Biochemist: The target is the CRISPR type III A-associated protein Csm2 from Bacteroidota.

Target sequence: MTNLNKHTELEKYRDLNLSTLDYLSETIQIATNDFNSSQHFQKLKIEVNESFTKGRLSKLKQWFRNLTEVLRETEDLKFNDFIKERTGHEVNLHERFEKRISKILGQGRIKSENDYRDVVTKVDYLSQKESADQTLIDQLNFLLISFEKKKK

Starting minibinder: RRRRRRRRRFRERLLELLEEAKKENGVDFDALLDELIKEFKKFQKEFGDDDDDDDDDELQMFFTKFIVLYYIGKKNGDEDKFIEKVKKLLKKE

Backbone model:
């Protein structure tokens, strides 16, 4: 890897980490007598900038993986939009979720309560967008209605 | 070696707090968070003079992941899912 390529990767992962920490800081509001979440995330941002200055690319990559690991568990679909807007980078954090939705669409029916909840999550997300894909929303709603009828 | 022992003691204390929370009627998220903040600060204060970036990074990342799971668990009102995810986090460590 050339020095130019490493510097580009350092900037990328610096920006990804800083933007992720901004997202967490805006989303999480915890303030007790002994702890303030905004101050905690600000301290982490300082450490990201220090790691960038020291050229520690592996650390920046590891931090991004660690910070986003929990977000993968939450099915927070808004995170990818936030990161793309702030950094220009596309992050495929919810690839497994999207594959599950695609599989359900291909099967033409919902088979479980977990699949049902996934489809509800996707519809809610799509419905909040200004340029909603109404055809996809209609397809997913059909699956929801079909599952609800089988359940009685 | 002392740093490795510190991380191990913090994890063991966290497991103790989770088991105590399970024995009571429901999980008191606020009390659990307060206890974990106290333990995190205790380890930072007692060993703040030890400047080991690798061990400090792991503890900070673990605490950060816990904070995220706590907030989501409290917001969604899903205590069992929160406990399950924290136990997964502890197993990976």
């Amino acid at each position: 890897m050339t020095n130019l390529n490493k510097h580009t990767e350092l900037e990328k992962y610096r920006d990804l980490n800083l933007s992720t920490l901004d997202y967490l800081s805006e989303t999480i509001q915890i303030a007790t007598n002994d702890f303030n979440s905004s101050q905690h995330f600000q301290k982490l941002k300082i450490e990201v900038n220090e790691s960038f200055t020291k050229g520690r690319l592996s650390k920046l990559k590891q931090w991004f993986r660690n910070l986003t690991e929990v977000l993968r568990e939450t099915e927070d679909l808004k995170f990818n939009d936030f990161i793309k807007e702030r950094t220009g980078h596309e992050v495929n954090l919810h690839e497994r979720f999207e594959k599950r939705i695609s599989k359900i669409l291909g099967q033409g029916r919902i088979k479980s309560e977990n699949d049902y909840r996934d489809v509800v999550t996707k519809v809610d997300y799509l419905s909040q967008k200004e340029s909603a894909d109404q055809t996809l929303i209609d397809q997913l709603n059909f699956l929801l209605i079909s599952f609800e009828k089988k359940k009685k | 070696r002392r740093r490795r022992r510190r991380r191990r003691r913090f994890r063991e204390r966290l497991l103790e707090l989770l088991e105590e929370a399970k024995k009571e009627n429901g999980v008191d998220f606020d009390a659990l968070l307060d206890e974990l903040i106290k333990e995190f600060k205790k380890f930072q204060k007692e060993f703040g003079d030890d400047d080991d970036d690798d061990d400090d990074d792991e503890l900070q990342m673990f605490f950060t992941k816990f904070i995220v799971l706590y907030y989501i668990g409290k917001k969604n009102g899903d205590e069992d899912k929160f406990i399950e995810k924290v136990k997964k986090l502890l197993k990976k460590e």

Structural biologist: Every structure and binding outcome here is predicted, not measured.

Biochemist: The first step changes the binder's D to E at position 34, K to G at 65, L to Y at 69 and Y to F at 71. What happens?

Structural biologist: It is predicted to bind more weakly. Glycine gives up K65's salt bridge to target E69 and hydrogen bond to target N66, while F71 lacks the hydroxyl that bonded to target T27's backbone. Y69 reaches target E73, apparently without compensating.

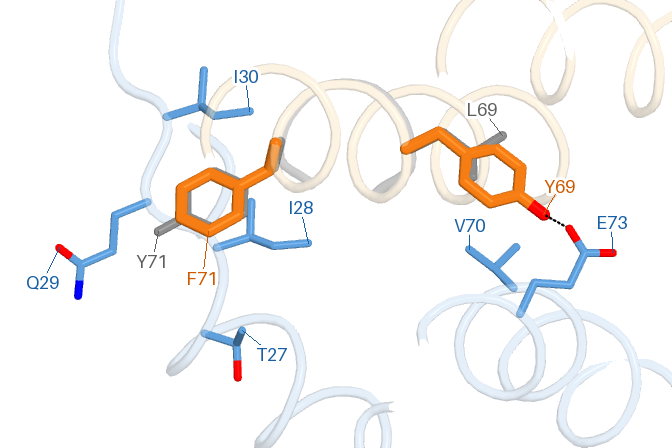
Y to F at 71 and L to Y at 69 near target T27, I28, V70 and E73, with old side chains gray, new ones orange and target residues blue. Only one of the repeated predictions is pictured each time, with dashes for its possible hydrogen bonds; the description keeps to bonds found in a majority of the models.

Biochemist: Back on the starting design, what about T to W at position 64 and K to Y at 85?

Structural biologist: That falls far behind in the prediction. W64 touches more of the target, including F35 and F41, but loses threonine's hydrogen bond to target H40, and binder I67 leaves target F35. Y85 keeps its backbone bond to target E73, so I suspect crowding at 64.

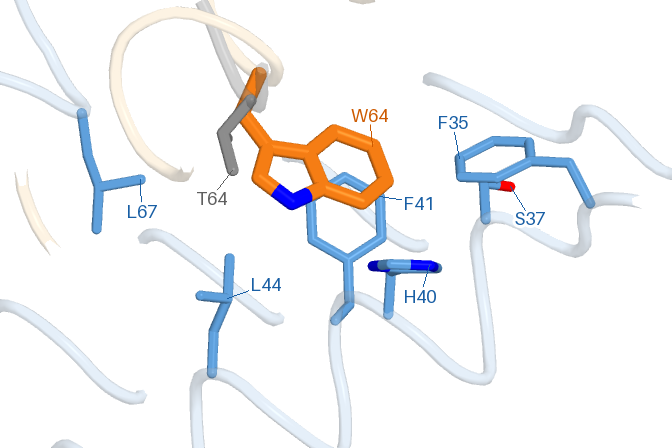
T to W at 64 among target F35, H40, F41 and L44.

Biochemist: And Q to N at position 60, F to H at 63, K to N at 65 and Y to T at 71?

Structural biologist: They are predicted to impair binding. The shorter N60 loses its hydrogen bond to target E47, N65 cannot salt-bridge to target E69, and T71 retains only target I28. H63 keeps phenylalanine's partners. No single loss can be blamed.

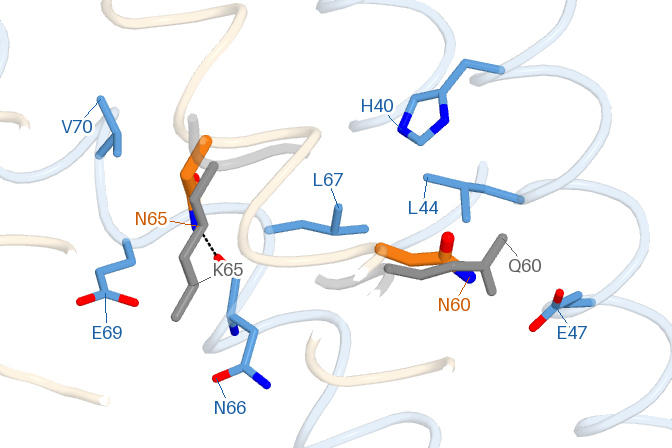
K to N at 65 and Q to N at 60 near target E47, N66 and E69.

Biochemist: D to S at position 34, with Q to M at 44?

Structural biologist: The pair is predicted to be neutral. These second-helix residues only grazed target T32 and K43, and their replacements make no lasting contact.

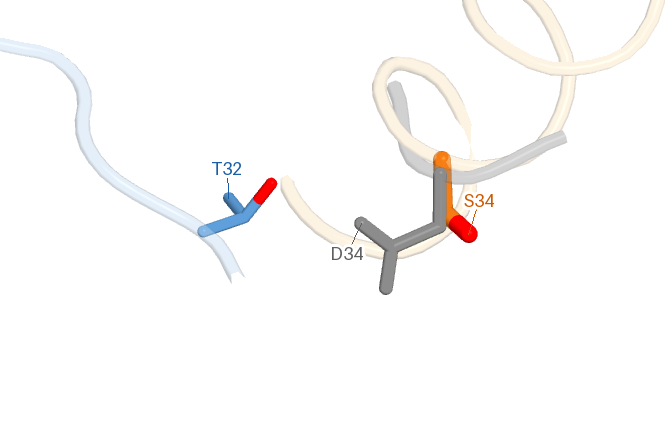
D to S at 34 beside target T32.

Biochemist: Next come R to G at position 3, D to E at 34, I to A at 37 and K to Q at 65.

Structural biologist: This is predicted to bind more tightly and becomes the best design so far. Q65 gives up the salt bridge but still lies against target N66 and V70, bonding to N66's backbone. The longer E34 hydrogen-bonds to target T32, despite a nearby like charge. A37 trades target F35 for target D34, which binder K38 and K41 now also engage through their side chains. Position 3 stays out of contact. A better fit against that target loop may explain the gain.

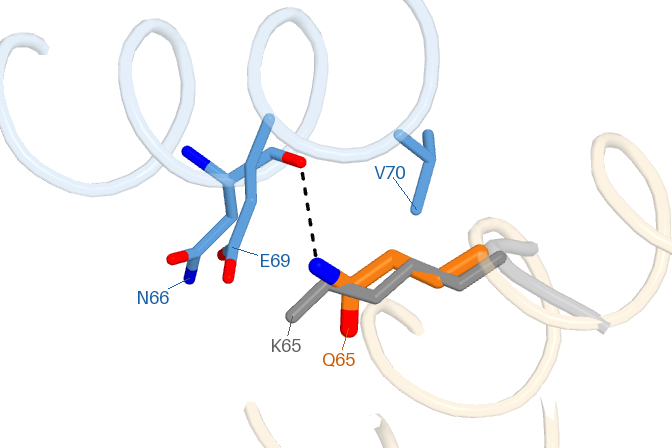
K to Q at 65 beside target N66, E69 and V70.

Biochemist: On that new background, L to I at position 33 and Y to T at 71?

Structural biologist: Predicted binding is about the same, so they are not kept. I33 shifts from target I30 and F35 to T32, and T71 loses target T27 but holds I28. The tyrosine's hydrogen bond seems dispensable here.

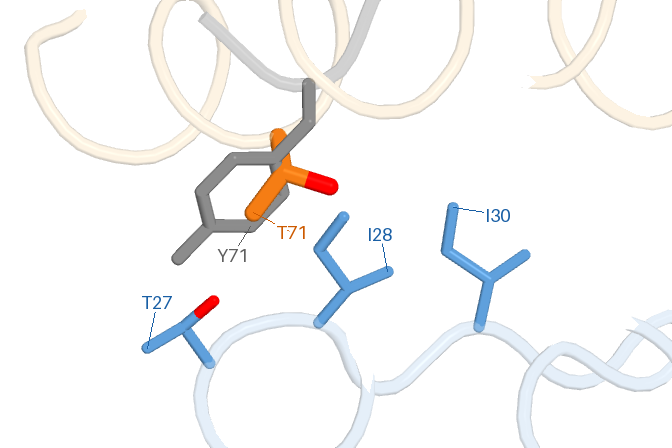
Y to T at 71 near target T27, I28 and I30.

Biochemist: What of D to E at position 54 and K to E at 81?

Structural biologist: Neutral in the prediction, and not kept. Position 54 loses its salt bridge to target R56, which apparently contributes little, and 81 has no steady contact either way.

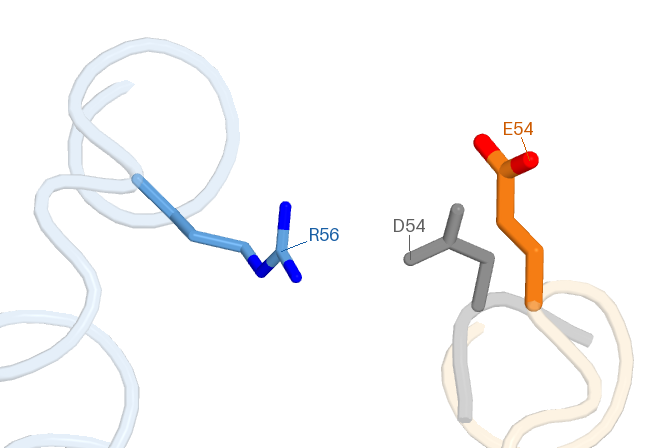
D to E at 54 near target R56.

Biochemist: D to R at position 53 and D to V at 57?

Structural biologist: They are predicted to be beneficial, giving a new best design so far. Binder D57 paired with target K59 but sat near the negative target E47. Valine removes that repulsion and rests against target E47 and W63, while R53, replacing an idle aspartate, salt-bridges to E47. Binder E58 takes over K59 and hydrogen-bonds to W63. Better charge matching is the likely reason.

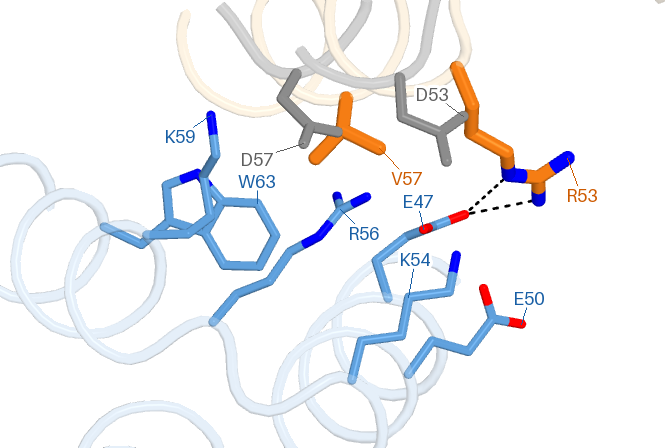
D to V at 57 and D to R at 53 near target E47, K59 and W63.

Biochemist: From there, V to D at position 57 and Q to Y at 65?

Structural biologist: Binding is predicted to be much weaker. The negative charge returns beside target E47, and binder E58 loses both its partners. Y65 also gives up the backbone bond to target N66, so either replacement could be responsible.

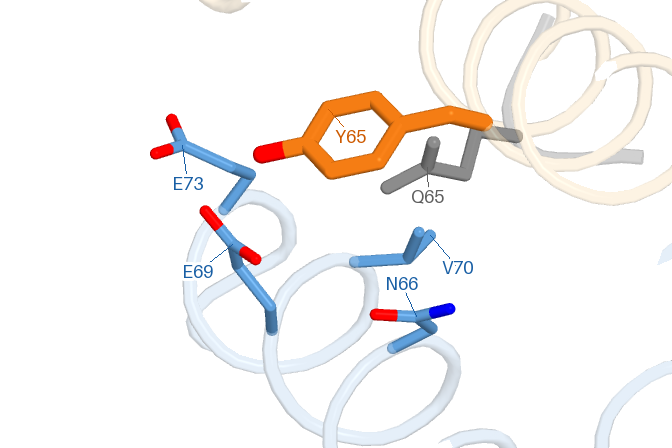
Q to Y at 65 beside target N66, E69 and V70.

Biochemist: How about F to W at position 40, E to Y at 58, I to T at 67 and K to L at 92?

Structural biologist: The set is predicted to be strongly deleterious. W40 leaves target H40, Y58 loses target K59 and W63, and the smaller, polar T67 loses target I28. L92 cannot keep the salt bridge to target E69. The damage may be spread among them.

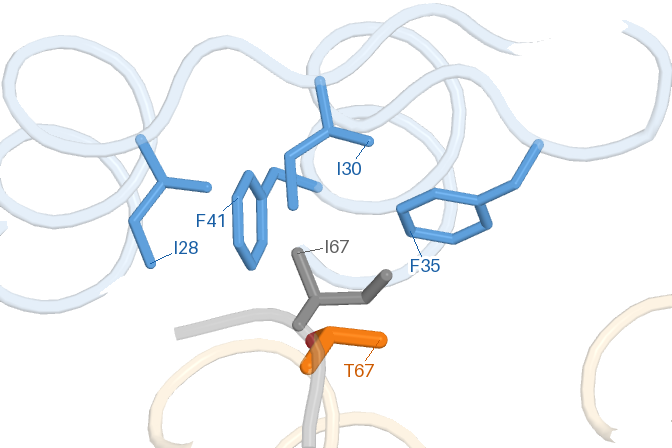
I to T at 67 near target I28 and F35.

Biochemist: L to V at position 33, F to L at 63, Q to S at 65 and L to F at 89?

Structural biologist: That comes out far behind in the prediction, with no reliable placement of the binder, so the new contacts are unknown. The three residues that shrink had touched target I30, F35, N66 and V70, while L89 had no steady partner.

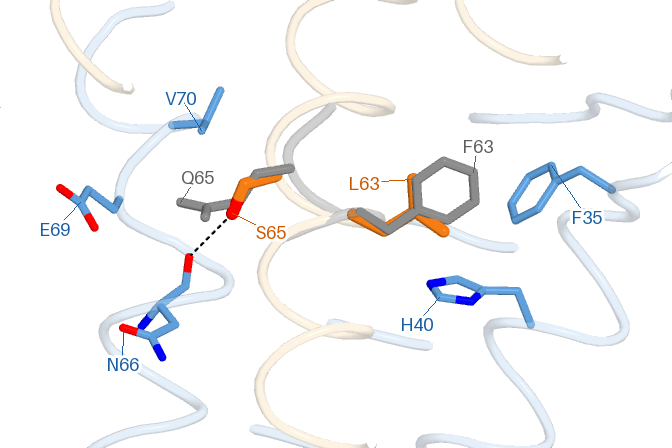
Q to S at 65 and F to L at 63, with target F35, N66 and V70.

Biochemist: Y to L at position 71 and L to M at 89?

Structural biologist: The prediction is weaker binding. L71 keeps target I28 but loses T27, and M89 stays out of contact. Threonine lost the same partner in a neutral step, so that alone is no explanation. Binder T64, V68 and Y70 also shed some packing, which may matter.

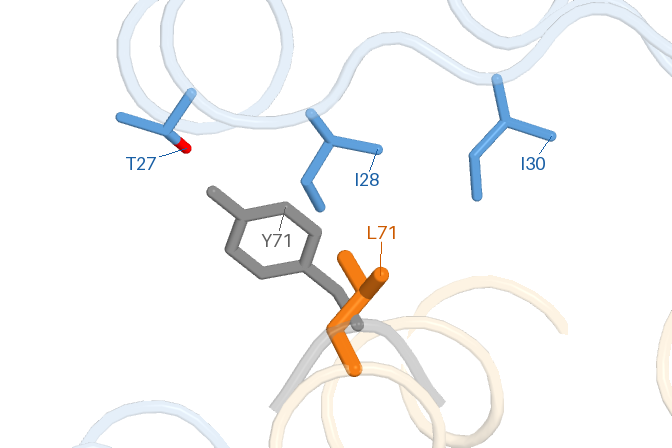
Y to L at 71 near target T27, I28 and I30.

Biochemist: Now K to L at position 38, E to S at 58, M to K at 61 and I to L at 67.

Structural biologist: They are predicted to impair binding severely. K61 abandons methionine's hydrophobic contacts with target W63 and L67, and S58 loses target K59 and W63. Binder L67 trades target I28 for H40, while L38 still touches target D34. Burying a charge at 61 would be costly, though nothing isolates that replacement.

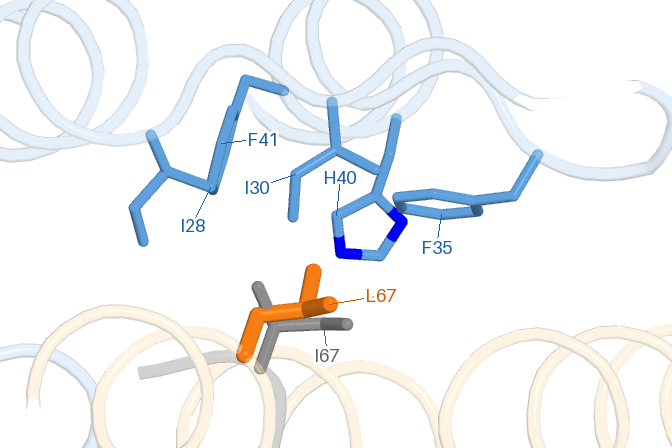
I to L at 67 among target I28, F35 and H40.

Biochemist: Q to S at position 60 and V to L at 68?

Structural biologist: Predicted binding hardly changes, and neither is carried forward. S60 still touches target L44, with a backbone hydrogen bond to target H40. L68 keeps target L24 and V70 and adds L71, so this hydrophobic patch seems to tolerate a little more bulk.

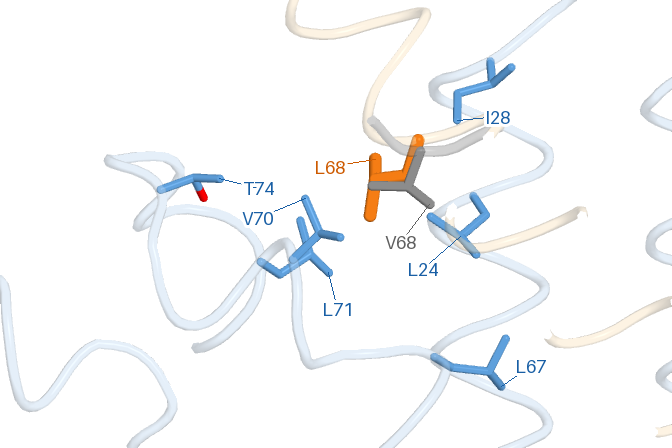
V to L at 68 among target L24, V70 and L71.

Biochemist: K to E at position 38, K to Y at 41, D to G at 54 and L to Q at 89?

Structural biologist: This is predicted to bind far more weakly. E38 puts a negative charge beside target D34 just as Y41 removes the salt bridge to it, a plausible cause. G54 drops target R56, a loss tolerated earlier, and Q89 gains target V70.

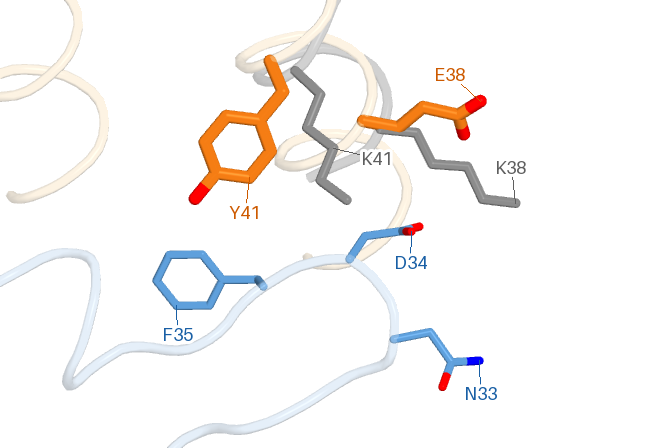
K to Y at 41 and K to E at 38 near target D34 and F35.

Biochemist: L to A at position 33 and L to V at 69?

Structural biologist: The design comes out behind in the prediction. A33 loses target I30 and only brushes T32, while V69 shifts from target E73 to V70. Smaller side chains may cover the surface less well.

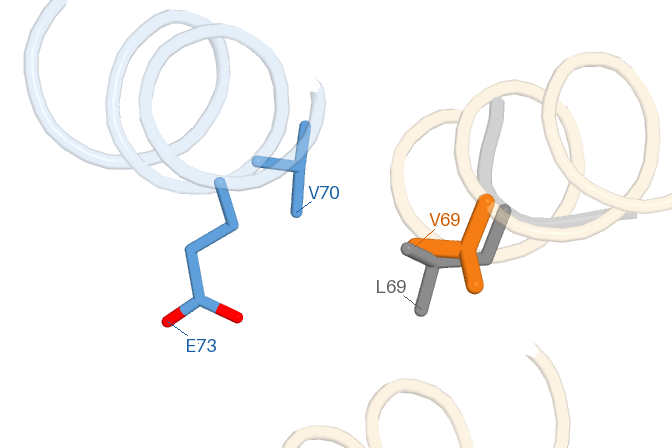
L to V at 69 near target V70 and E73.

Biochemist: And D to Y at position 54, E to K at 58, I to E at 67 and K to R at 85?

Structural biologist: They are predicted to be highly deleterious. E67 hydrogen-bonds to target H40 but leaves I28 and brings a charge against target F35 and F41, probably a poor trade. K58 loses target K59 and W63, Y54 loses target R56, and R85 keeps the backbone bond to target E73 without the salt bridge.

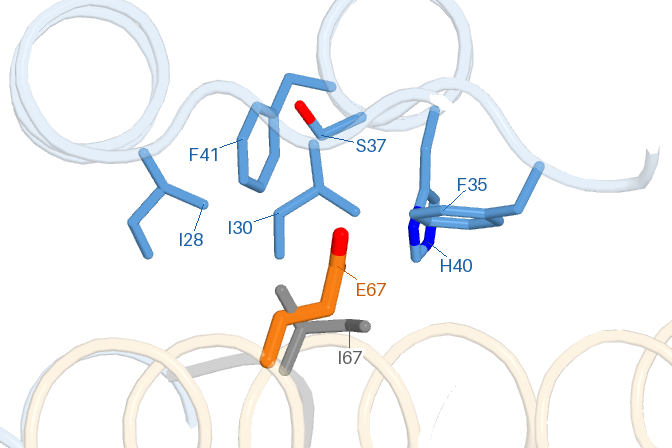
I to E at 67 among target I28, F35, H40 and F41.

Biochemist: Which design is best overall?

Structural biologist: The one from step eight, predicted to bind far more tightly than the start, with a confidently modelled interface. It carries G3, E34, A37, Q65, R53 and V57.

Final sequence: RRGRRRRRRFRERLLELLEEAKKENGVDFDALLEELAKEFKKFQKEFGDDDDRDDDVELQMFFTQFIVLYYIGKKNGDEDKFIEKVKKLLKKE

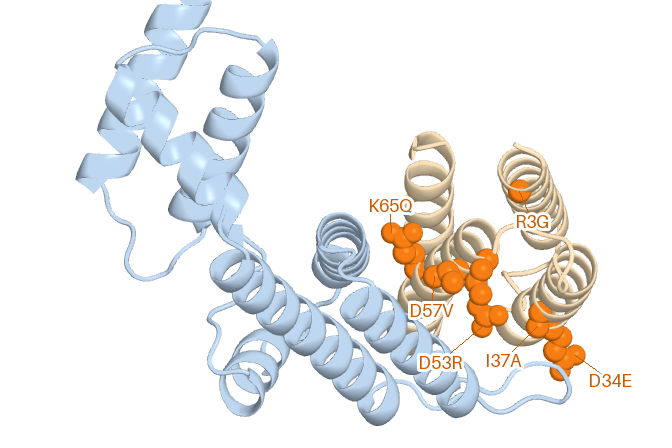
The final complex, target pale blue and binder pale orange, with changed side chains as orange spheres.

Biochemist: So what does this target want?

Structural biologist: The predictions favor a largely hydrophobic face on the binder's third helix: V57 and M61 on target W63, F63 and I67 on target F35, valine or leucine at 68 on target L24 and V70, and Y71 on target I28, where threonine can be tolerated. Within it, modest polar side chains, T64 and Q65, hydrogen-bond to target H40 and N66.

Around that face, they favor complementary charges: binder K41 for target D34, R53 for target E47, E58 for target K59, and K85 and K92 for target E73 and E69. They disfavor acids at 38 or 57, large aromatics at 64 or 65, charges at 61 or 67, and shrinking 33 or 69. These are inferences from grouped replacements, and positions 58 and 67 always changed together, so their separate importance is uncertain.